# Designing a minibinder against a Naegleria hemerythrin-like protein

The target is a hemerythrin-like domain-containing protein from Naegleria, and the sequence used may cover just one domain of it.

Target sequence: MDGINLLETDHTKLRDKISQFRNNDNWTSRQLLIKEIISNVCQHTSAEERYLYDLITQKFDNGKFLYDKQLIDNQVHKEMMQFLLDKIDILSVGNMSFRDSYQQECEKLFSVLEDHMKEEEQLVFPKLRETLNTTELSDLYKNLEWAKQNAPTRPHPSTPVVGSKILHPVAGLVDSLTESLTGTTNVNK

The site is mostly helical. One stretch of the target, from Lys64 to Met80, mixes charged and hydrophobic side chains, with Glu119 and Leu123 nearby. Another, from Ser158 to Leu181, runs from a loop into a largely hydrophobic surface.

The binder is a 63-residue helical minibinder whose second helix makes most of the contacts. The starting design serves as the first lead.

Starting sequence: KKKLTVERAVEILLKALEIYRSGNLSRKELIMVKAVMYEAMLFIYQNSDSEDVKLADEVYEEI

The two are predicted to dock like this:
């Protein structure tokens, strides 16, 4: 039992769910899939915050910087997931334009999740495999499994985002800067 | 289309820092701006060993 293997398996399952979402033209099925994706990400992220990120601070020379980055990335993911859940009930009555817009927001979430998973797979997991022994990997597995079983599976938004319907010039600027950094969907107009 | 360079990451970092310093960001906006800054700083740390790293260090300590 290897805690890093557990996390890699979670990443594979998440990519699989995203592929199922993209290959499904049925709107009702897409709504169910996005709810499952969000629930799985919440459980996975909760376990990482509880048991993985402390290892980053212990094992990396720049551990504090990397730890802080992971927490910010997770907050971004949580805000995006909350937005999607807040809007999903409205989708039951939406027209095609609204469904296309919602689909675009789902794709933005998938892009940042993929970037996060790649970063962990390329930077975090290899270093931890070099520095954790077999007992530590087994203990991590047990801790991560327990955390996932006891994690929240559904965020419950307390208030819809009503005031955000007014102009958001900062959000547009941030989205533009994010796209420049990631290089994903480079639509040059 | 263009591949990210250290020079471009520095430009992005400085633009994001200007927005951060504006001081009128909501909680959600602050999280998003910080995420941009951390991503740019990580790229700089991985791809440069010059004054760009020193800039990244100064930004990290500010935020």
């Amino acid at each position: 039992m290897d805690g890093i293997n557990l996390l890699e398996t979670d990443h594979t399952k998440l990519r699989d769910k995203i592929s199922q979402f993209r290959n499904n033209d049925n709107w009702t099925s897409r709504q169910l899939l996005i709810k499952e994706i969000i629930s799985n990400v919440c459980q996975h992220t909760s376990a990482e915050e509880r048991y993985l990120y402390d290892l980053i601070t212990q094992k990396f020379d720049n551990g504090k910087f990397l730890y802080d980055k992971q927490l910010i990335d997770n907050q971004v993911h949580k805000e995006m997931m909350q937005f999607l859940l807040d809007k999903i009930d409205i989708l039951s009555v939406g027209n095609m334009s609204f469904r296309d817009s919602y689909q675009q927001e789902c794709e933005k979430l998938f892009s940042v999740l993929e970037d996060h998973m790649k970063e962990e797979e390329q930077l975090v997991f290899p270093k931890l495999r070099e520095t954790l022994n077999t007992t530590e990997l087994s203990d991590l597995y047990k801790n991560l499994e327990w955390a996932k079983q006891n994690a929240p599976t559904r965020p419950h938004p307390s208030t819809p985002v009503v005031g955000s319907k007014i102009l958001h010039p900062v959000a547009g600027l941030v989205d533009s800067l994010t796209e420049s950094l990631t290089g994903t969907t480079n639509v040059n107009k | 289309k263009k591949k990210l360079t250290v020079e471009r990451a520095v430009e992005i970092l400085l633009k994001a820092l200007e927005i951060y310093r504006s001081g009128n960001l909501s909680r959600k906006e602050l999280i998003m701006v910080k995420a941009v800054m951390y991503e740019a700083m990580l790229f700089i740390y991985q791809n440069s060993d010059s004054e760009d790293v020193k800039l990244a260090d100064e930004v990290y300590e500010e935020i």

All structures here are predictions, and each verdict on binding comes from scoring a modelled interface, not from an experiment.

## The face of binder helix 2

The first mutant combines Lys28→Trp and Tyr38→Arg. In the starting model, Lys28 has no consistent contact with the target, while Tyr38 lies against target Phe65, Asp68, Lys69 and Ile72. Predicted binding is far weaker, and the model cannot place the binder reliably. Arginine may be a poor substitute for a ring beside a phenylalanine and a lysine, but the bulky tryptophan could also be responsible.

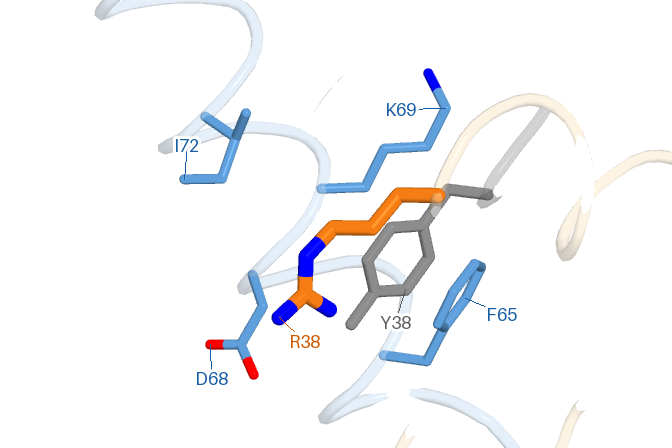
Tyr38→Arg beside target Phe65, Asp68, Lys69 and Ile72, with the old side chain in gray, the new one in orange and target residues in blue. In every panel, a dashed line is a polar contact in that particular model; the description keeps to bonds found in a majority of the models.

Next come Met32→Phe and Tyr38→Phe. Met32 rests on target Val76 and Val174, and Tyr38 occupies the patch just described. This mutant scores above the start and becomes the current lead, carrying both changes forward. Phe38 keeps all of the tyrosine's partners, and Phe32 adds target Val187 to the methionine's. A broad ring plausibly covers these valines better, though the pair alone cannot show which change matters.

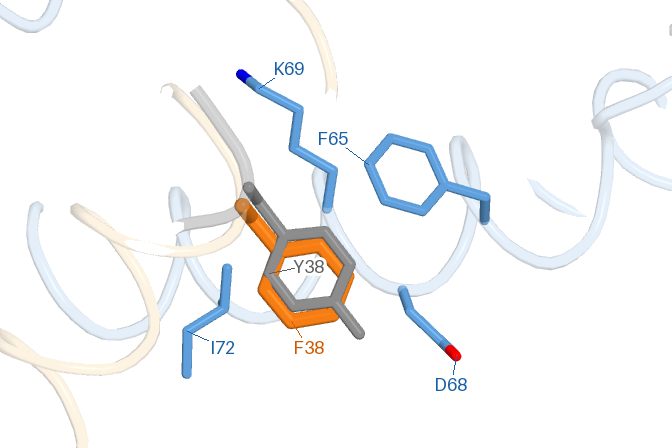
Tyr38→Phe with target Phe65, Asp68, Lys69 and Ile72.

Arg8→Met alters a helix 1 residue that hydrogen-bonds to target Ser180, and the accompanying Leu42→Met alters one that touches target Phe65 and Lys69. Predicted binding is about the same, so the lead stays. Met8 makes no lasting contact, while Met42 keeps the leucine's partners and also reaches target Leu66 and Glu119. Either both changes matter little, or a gain offsets a loss.

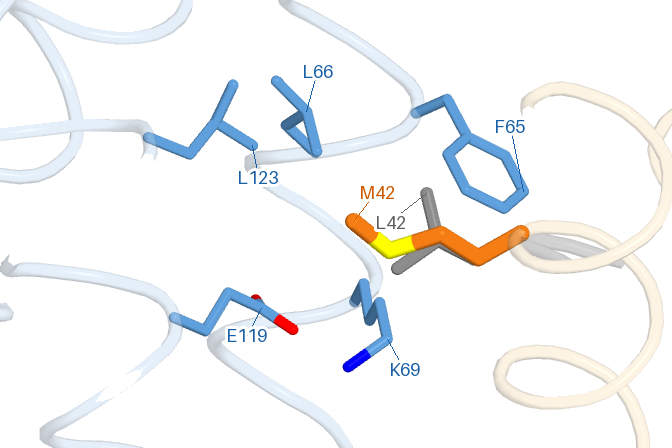
Leu42→Met among target Phe65, Leu66, Lys69, Glu119 and Leu123.

## Binder helix 3 and the target's Lys64–Asp68 stretch

Leu4→Met is paired with Tyr60→Trp. Leu4, in the binder's opening loop, touches target Leu181. Tyr60, on helix 3, leans on target Phe65 and hydrogen-bonds to Asp68 and to the backbone of Lys64 and Phe65. The mutant scores far below the current lead, and no dependable binding position emerges. Tryptophan lacks the hydroxyl that probably makes those bonds, although a cost from Met4 cannot be excluded.

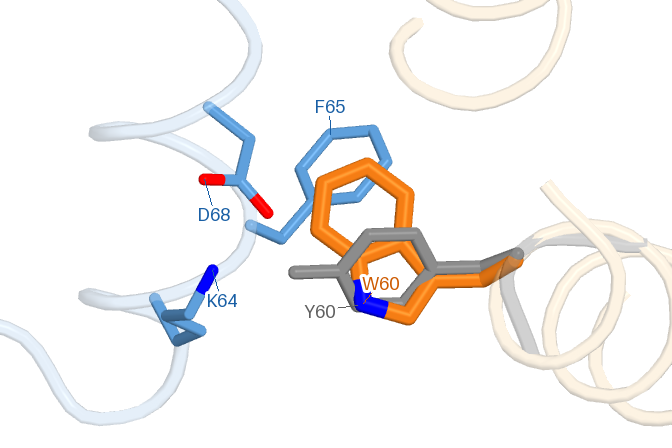
Tyr60→Trp, with the mutant laid onto the earlier design's pose, near target Lys64, Phe65 and Asp68.

Another mutant carries Lys28→Ser and Tyr60→Leu. In the current lead, Lys28 lies against target Glu79, and Tyr60 makes the bonds described above. Predicted binding is much weaker, and the binder shifts on the target. Ser28 hydrogen-bonds to Glu79 and touches target Ile166, and binder Phe32 picks up target Met80 and Val170. Leu60 still meets Phe65 but forms no hydrogen bonds. Losing the tyrosine's polar anchor would explain both mutants at position 60, though neither isolates it.

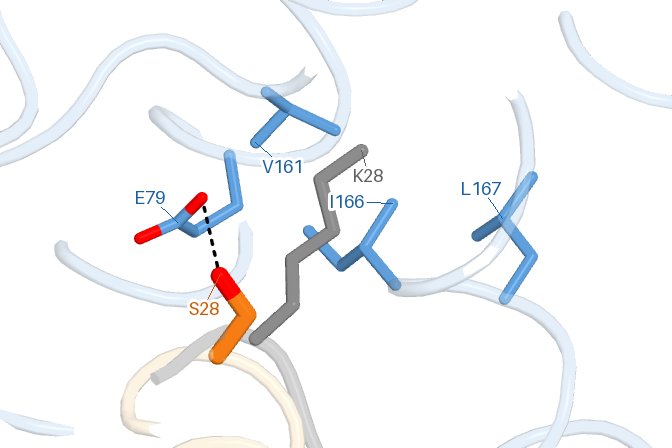
Lys28→Ser near target Glu79, Val161, Ile166 and Leu167.

## Around target Phe65, Ile72 and Val76

Ile12→Phe changes a helix 1 residue touching target Leu177 and Leu181, while Phe38→Gln changes the ring that spans target Phe65, Asp68, Lys69 and Ile72. The result scores far below the current lead, with the binder's placement left uncertain. Like arginine, glutamine puts a flexible polar group where a flat hydrophobic face was, which may be the cause. Crowding by Phe12 is also possible.

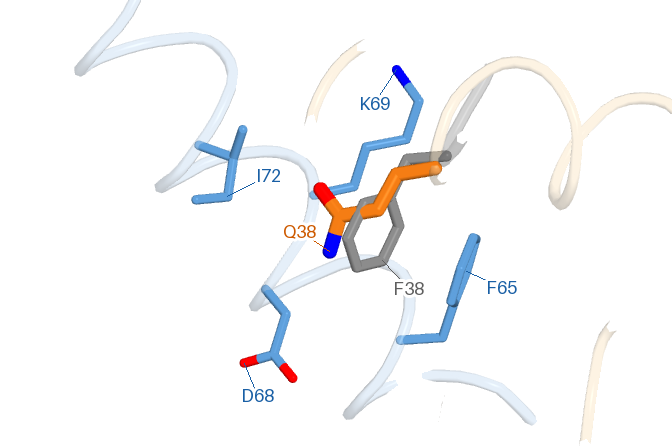
Phe38→Gln with target Phe65, Asp68, Lys69 and Ile72.

Leu42→Ile, made alone, swaps the residue on target Phe65 and Lys69 for its isomer. Predicted binding is much weaker. Ile42 touches the same residues, and binder Glu39 is no longer close to the like charge of target Glu119, so the contacts do not explain the drop. One possibility is shape: isoleucine branches at the β-carbon, next to the backbone, and may fit this helical position less well than leucine or methionine.

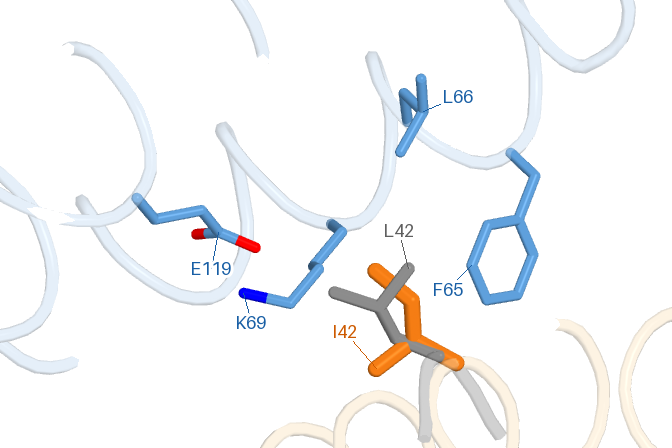
Leu42→Ile among target Phe65, Leu66, Lys69 and Glu119.

Ala35→Tyr and Met41→Tyr put two rings on helix 2. Ala35 only grazes target Ile72, Asp73 and Val76, and Met41 touches target Phe65. This mutant scores below the current lead. Tyr35 makes fuller contact with the alanine's neighbours, and Tyr41 stays on Phe65. Elsewhere, binder Leu42 gains target Glu119, and binder Tyr45 leaves Phe65 for target Asn62. The larger side chains may be pushing neighbours out of place, but the cost cannot be assigned to either one.

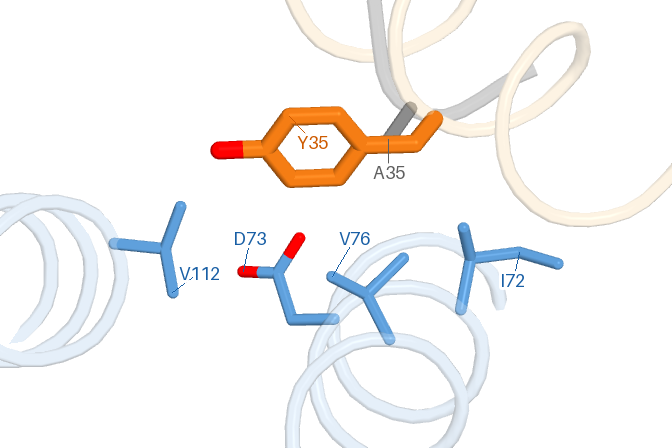
Ala35→Tyr near target Ile72, Asp73, Val76 and Val112.

Val10→Ile alters a helix 1 residue with no regular target contact, and comes with Phe38→Tyr, which restores the original ring in the patch between target Phe65 and Ile72. The mutant scores level with the current lead and is not kept. Ile10 stays out of the interface, and Tyr38 has the same partners as phenylalanine. Either ring seems to serve, which suggests that the earlier gain came mainly from Phe32.

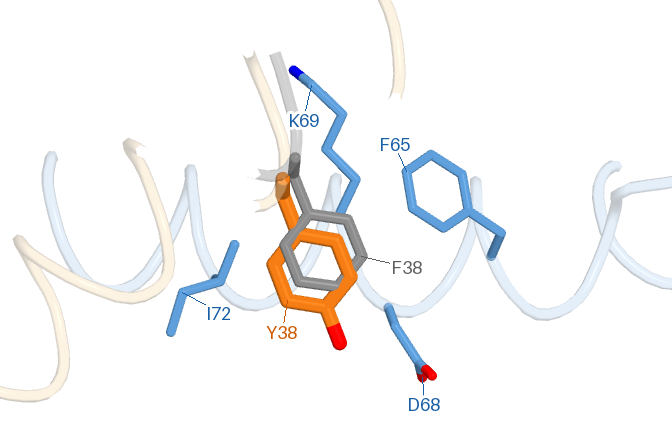
Phe38→Tyr with target Phe65, Asp68, Lys69 and Ile72.

Ala35→Val is a single change to the small residue that skims target Ile72, Asp73 and Val76. Predicted binding is far weaker. Val35 presses against Ile72 and Val76, and binder Glu39 now lies against target Lys69, so added contact is not necessarily helpful. The helices probably approach too closely here for anything much larger than alanine. Since the mutant with tyrosine loses less, valine's branching beside the backbone may matter as well as size.

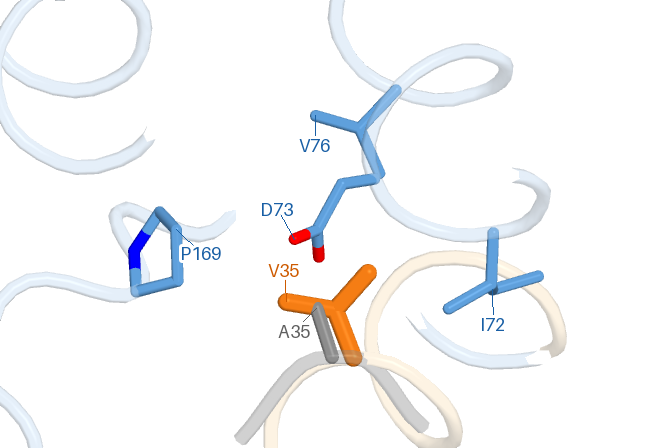
Ala35→Val near target Ile72, Asp73, Val76 and Pro169.

## The two ends of binder helix 2

Ile12→Met is combined with Arg27→Leu. Ile12 touches target Leu177 and Leu181. Arg27 forms a salt bridge with target Glu79, and both touches target Thr159 and hydrogen-bonds to its backbone. Predicted binding hardly moves, and the lead is unchanged. Met12 only brushes target Leu173, Ser176 and Leu177, and Leu27 just reaches Thr159. New contacts may compensate: binder Lys1 forms a backbone hydrogen bond with target Gly183, binder Phe32 meets target Met80, and binder Val36 meets target Leu173. The salt bridge appears dispensable in this setting.

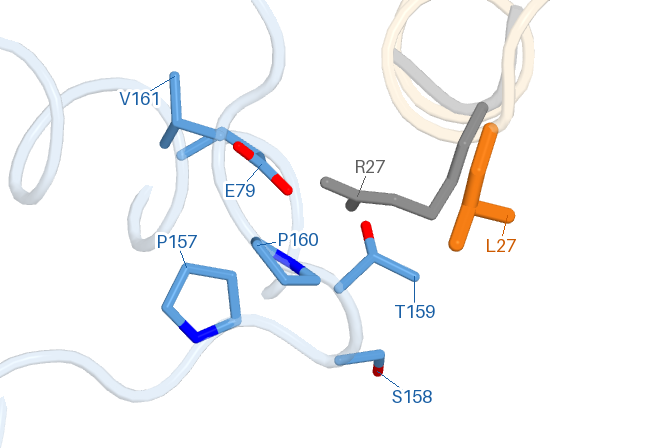
Arg27→Leu near target Glu79 and the loop from Pro157 to Val161.

Phe32→Met replaces the ring on target Val76, Val174 and Val187, while Leu42→Val shortens the side chain on target Phe65 and Lys69. Together they score below the current lead. Met32 retains only Val76. Val42 keeps both partners, and binder Glu39 again moves away from target Glu119. Reduced hydrophobic coverage at 32 and β-branching at 42 both fit earlier results, and either could account for this one.

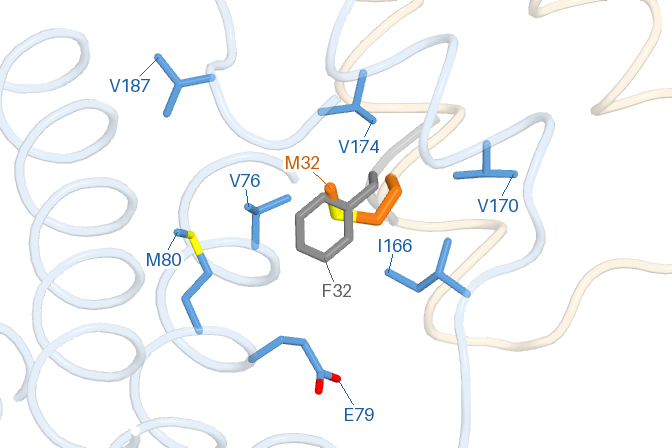
Phe32→Met among target Val76, Glu79, Met80, Ile166, Val170, Val174 and Val187.

Tyr45→Trp enlarges a ring that sits against target Phe65 at the far end of helix 2. With this change alone, predicted binding is much weaker. Trp45 still touches Phe65, and the contacts reveal no cause. The larger ring may fit poorly where several binder side chains already surround that phenylalanine.

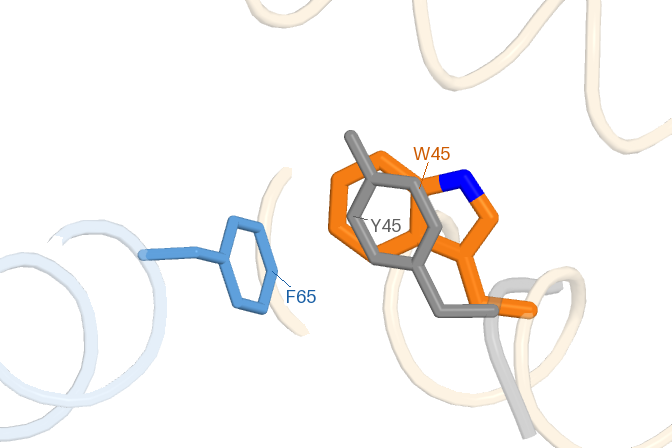
Tyr45→Trp beside target Phe65.

Lys28→Val, also made alone, replaces the lysine lying against target Glu79. The mutant scores above the current lead and takes its place. Val28 has only light contact with Glu79 and target Val161, but binder Phe32 gains target Met80 and binder Leu42 gains target Glu119. A compact, nonpolar side chain may let the helix settle more closely, making the benefit indirect. The earlier tryptophan and serine here came with other changes, so they cannot test this idea.

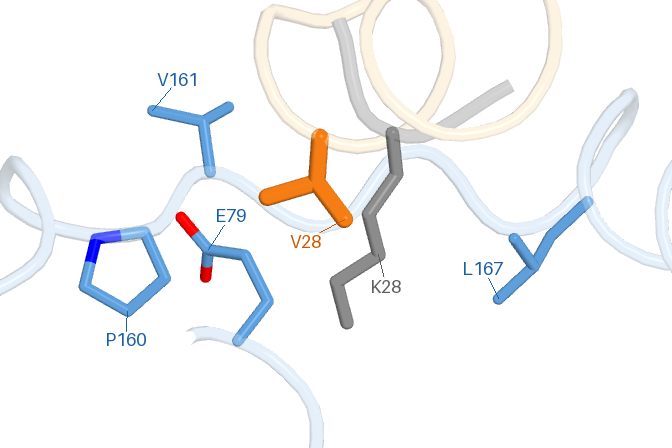
Lys28→Val near target Glu79, Pro160, Val161 and Leu167.

Lys2→Thr changes a loop residue that grazes target Ser180, and Phe38→Leu changes the ring on target Phe65, Asp68, Lys69 and Ile72. Predicted binding is weaker than for the Val28 lead, which stays. Thr2 has no consistent contact, and Leu38 loses Asp68. Binder Phe32, Ala35 and Glu39 gain contact with target Leu167, Ile72 and Lys69 respectively, but binder Arg27 and Tyr60 lose their hydrogen bonds to the target backbone at Thr159 and Lys64. Leucine probably fills the patch less well than a ring, although the change at position 2 may contribute.

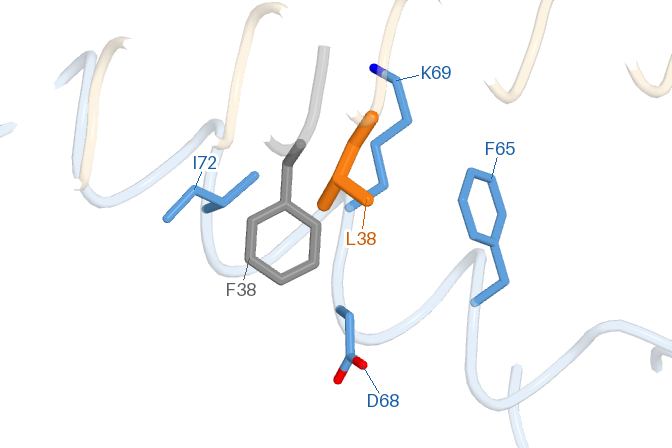
Phe38→Leu with target Phe65, Asp68, Lys69 and Ile72.

## The whole interface

The best design overall carries Lys28→Val, Met32→Phe and Tyr38→Phe. It scores above the start, and its interface is predicted with confidence.

Final sequence: KKKLTVERAVEILLKALEIYRSGNLSRVELIFVKAVMFEAMLFIYQNSDSEDVKLADEVYEEI

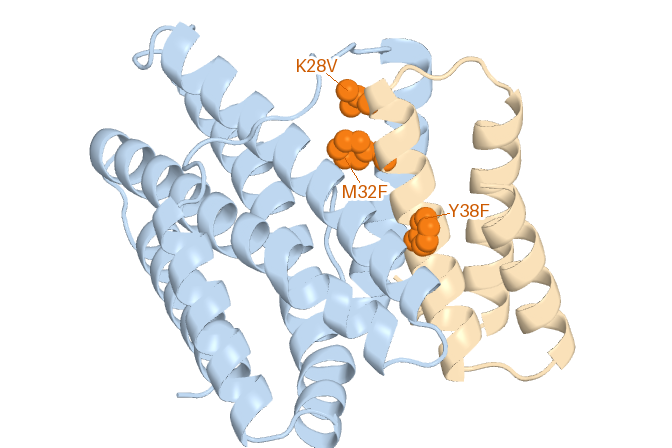
The final complex, with the target in pale blue, the binder in pale orange and the side chains that differ from the start as orange spheres.

The predictions favor a binder that surrounds target Phe65, using positions 38, 41, 42, 45 and 60. Position 38 does best with phenylalanine or tyrosine, and position 42 with leucine or perhaps methionine. Tyrosine is preferred at 45, and also at 60, where it hydrogen-bonds to target Lys64, Asp68 and the neighbouring backbone.

Toward the other end of helix 2, the models favor alanine at 35, phenylalanine at 32 over target Val76 and Met80, and valine over lysine at 28. Binder Leu4, Ile12 and Ile19 cover target Leu181, Leu177 and Leu173, though none is tested alone. The polar contacts of binder Arg8 and Arg27 appear replaceable.

The clearest changes to avoid are valine at 35, isoleucine at 42 and tryptophan at 45, each of which sharply weakens predicted binding by itself. Paired changes also argue against non-aromatic residues at 38 and against giving up Tyr60. Across this site, the predictions appear to reward side chains of the right shape more than extra bulk.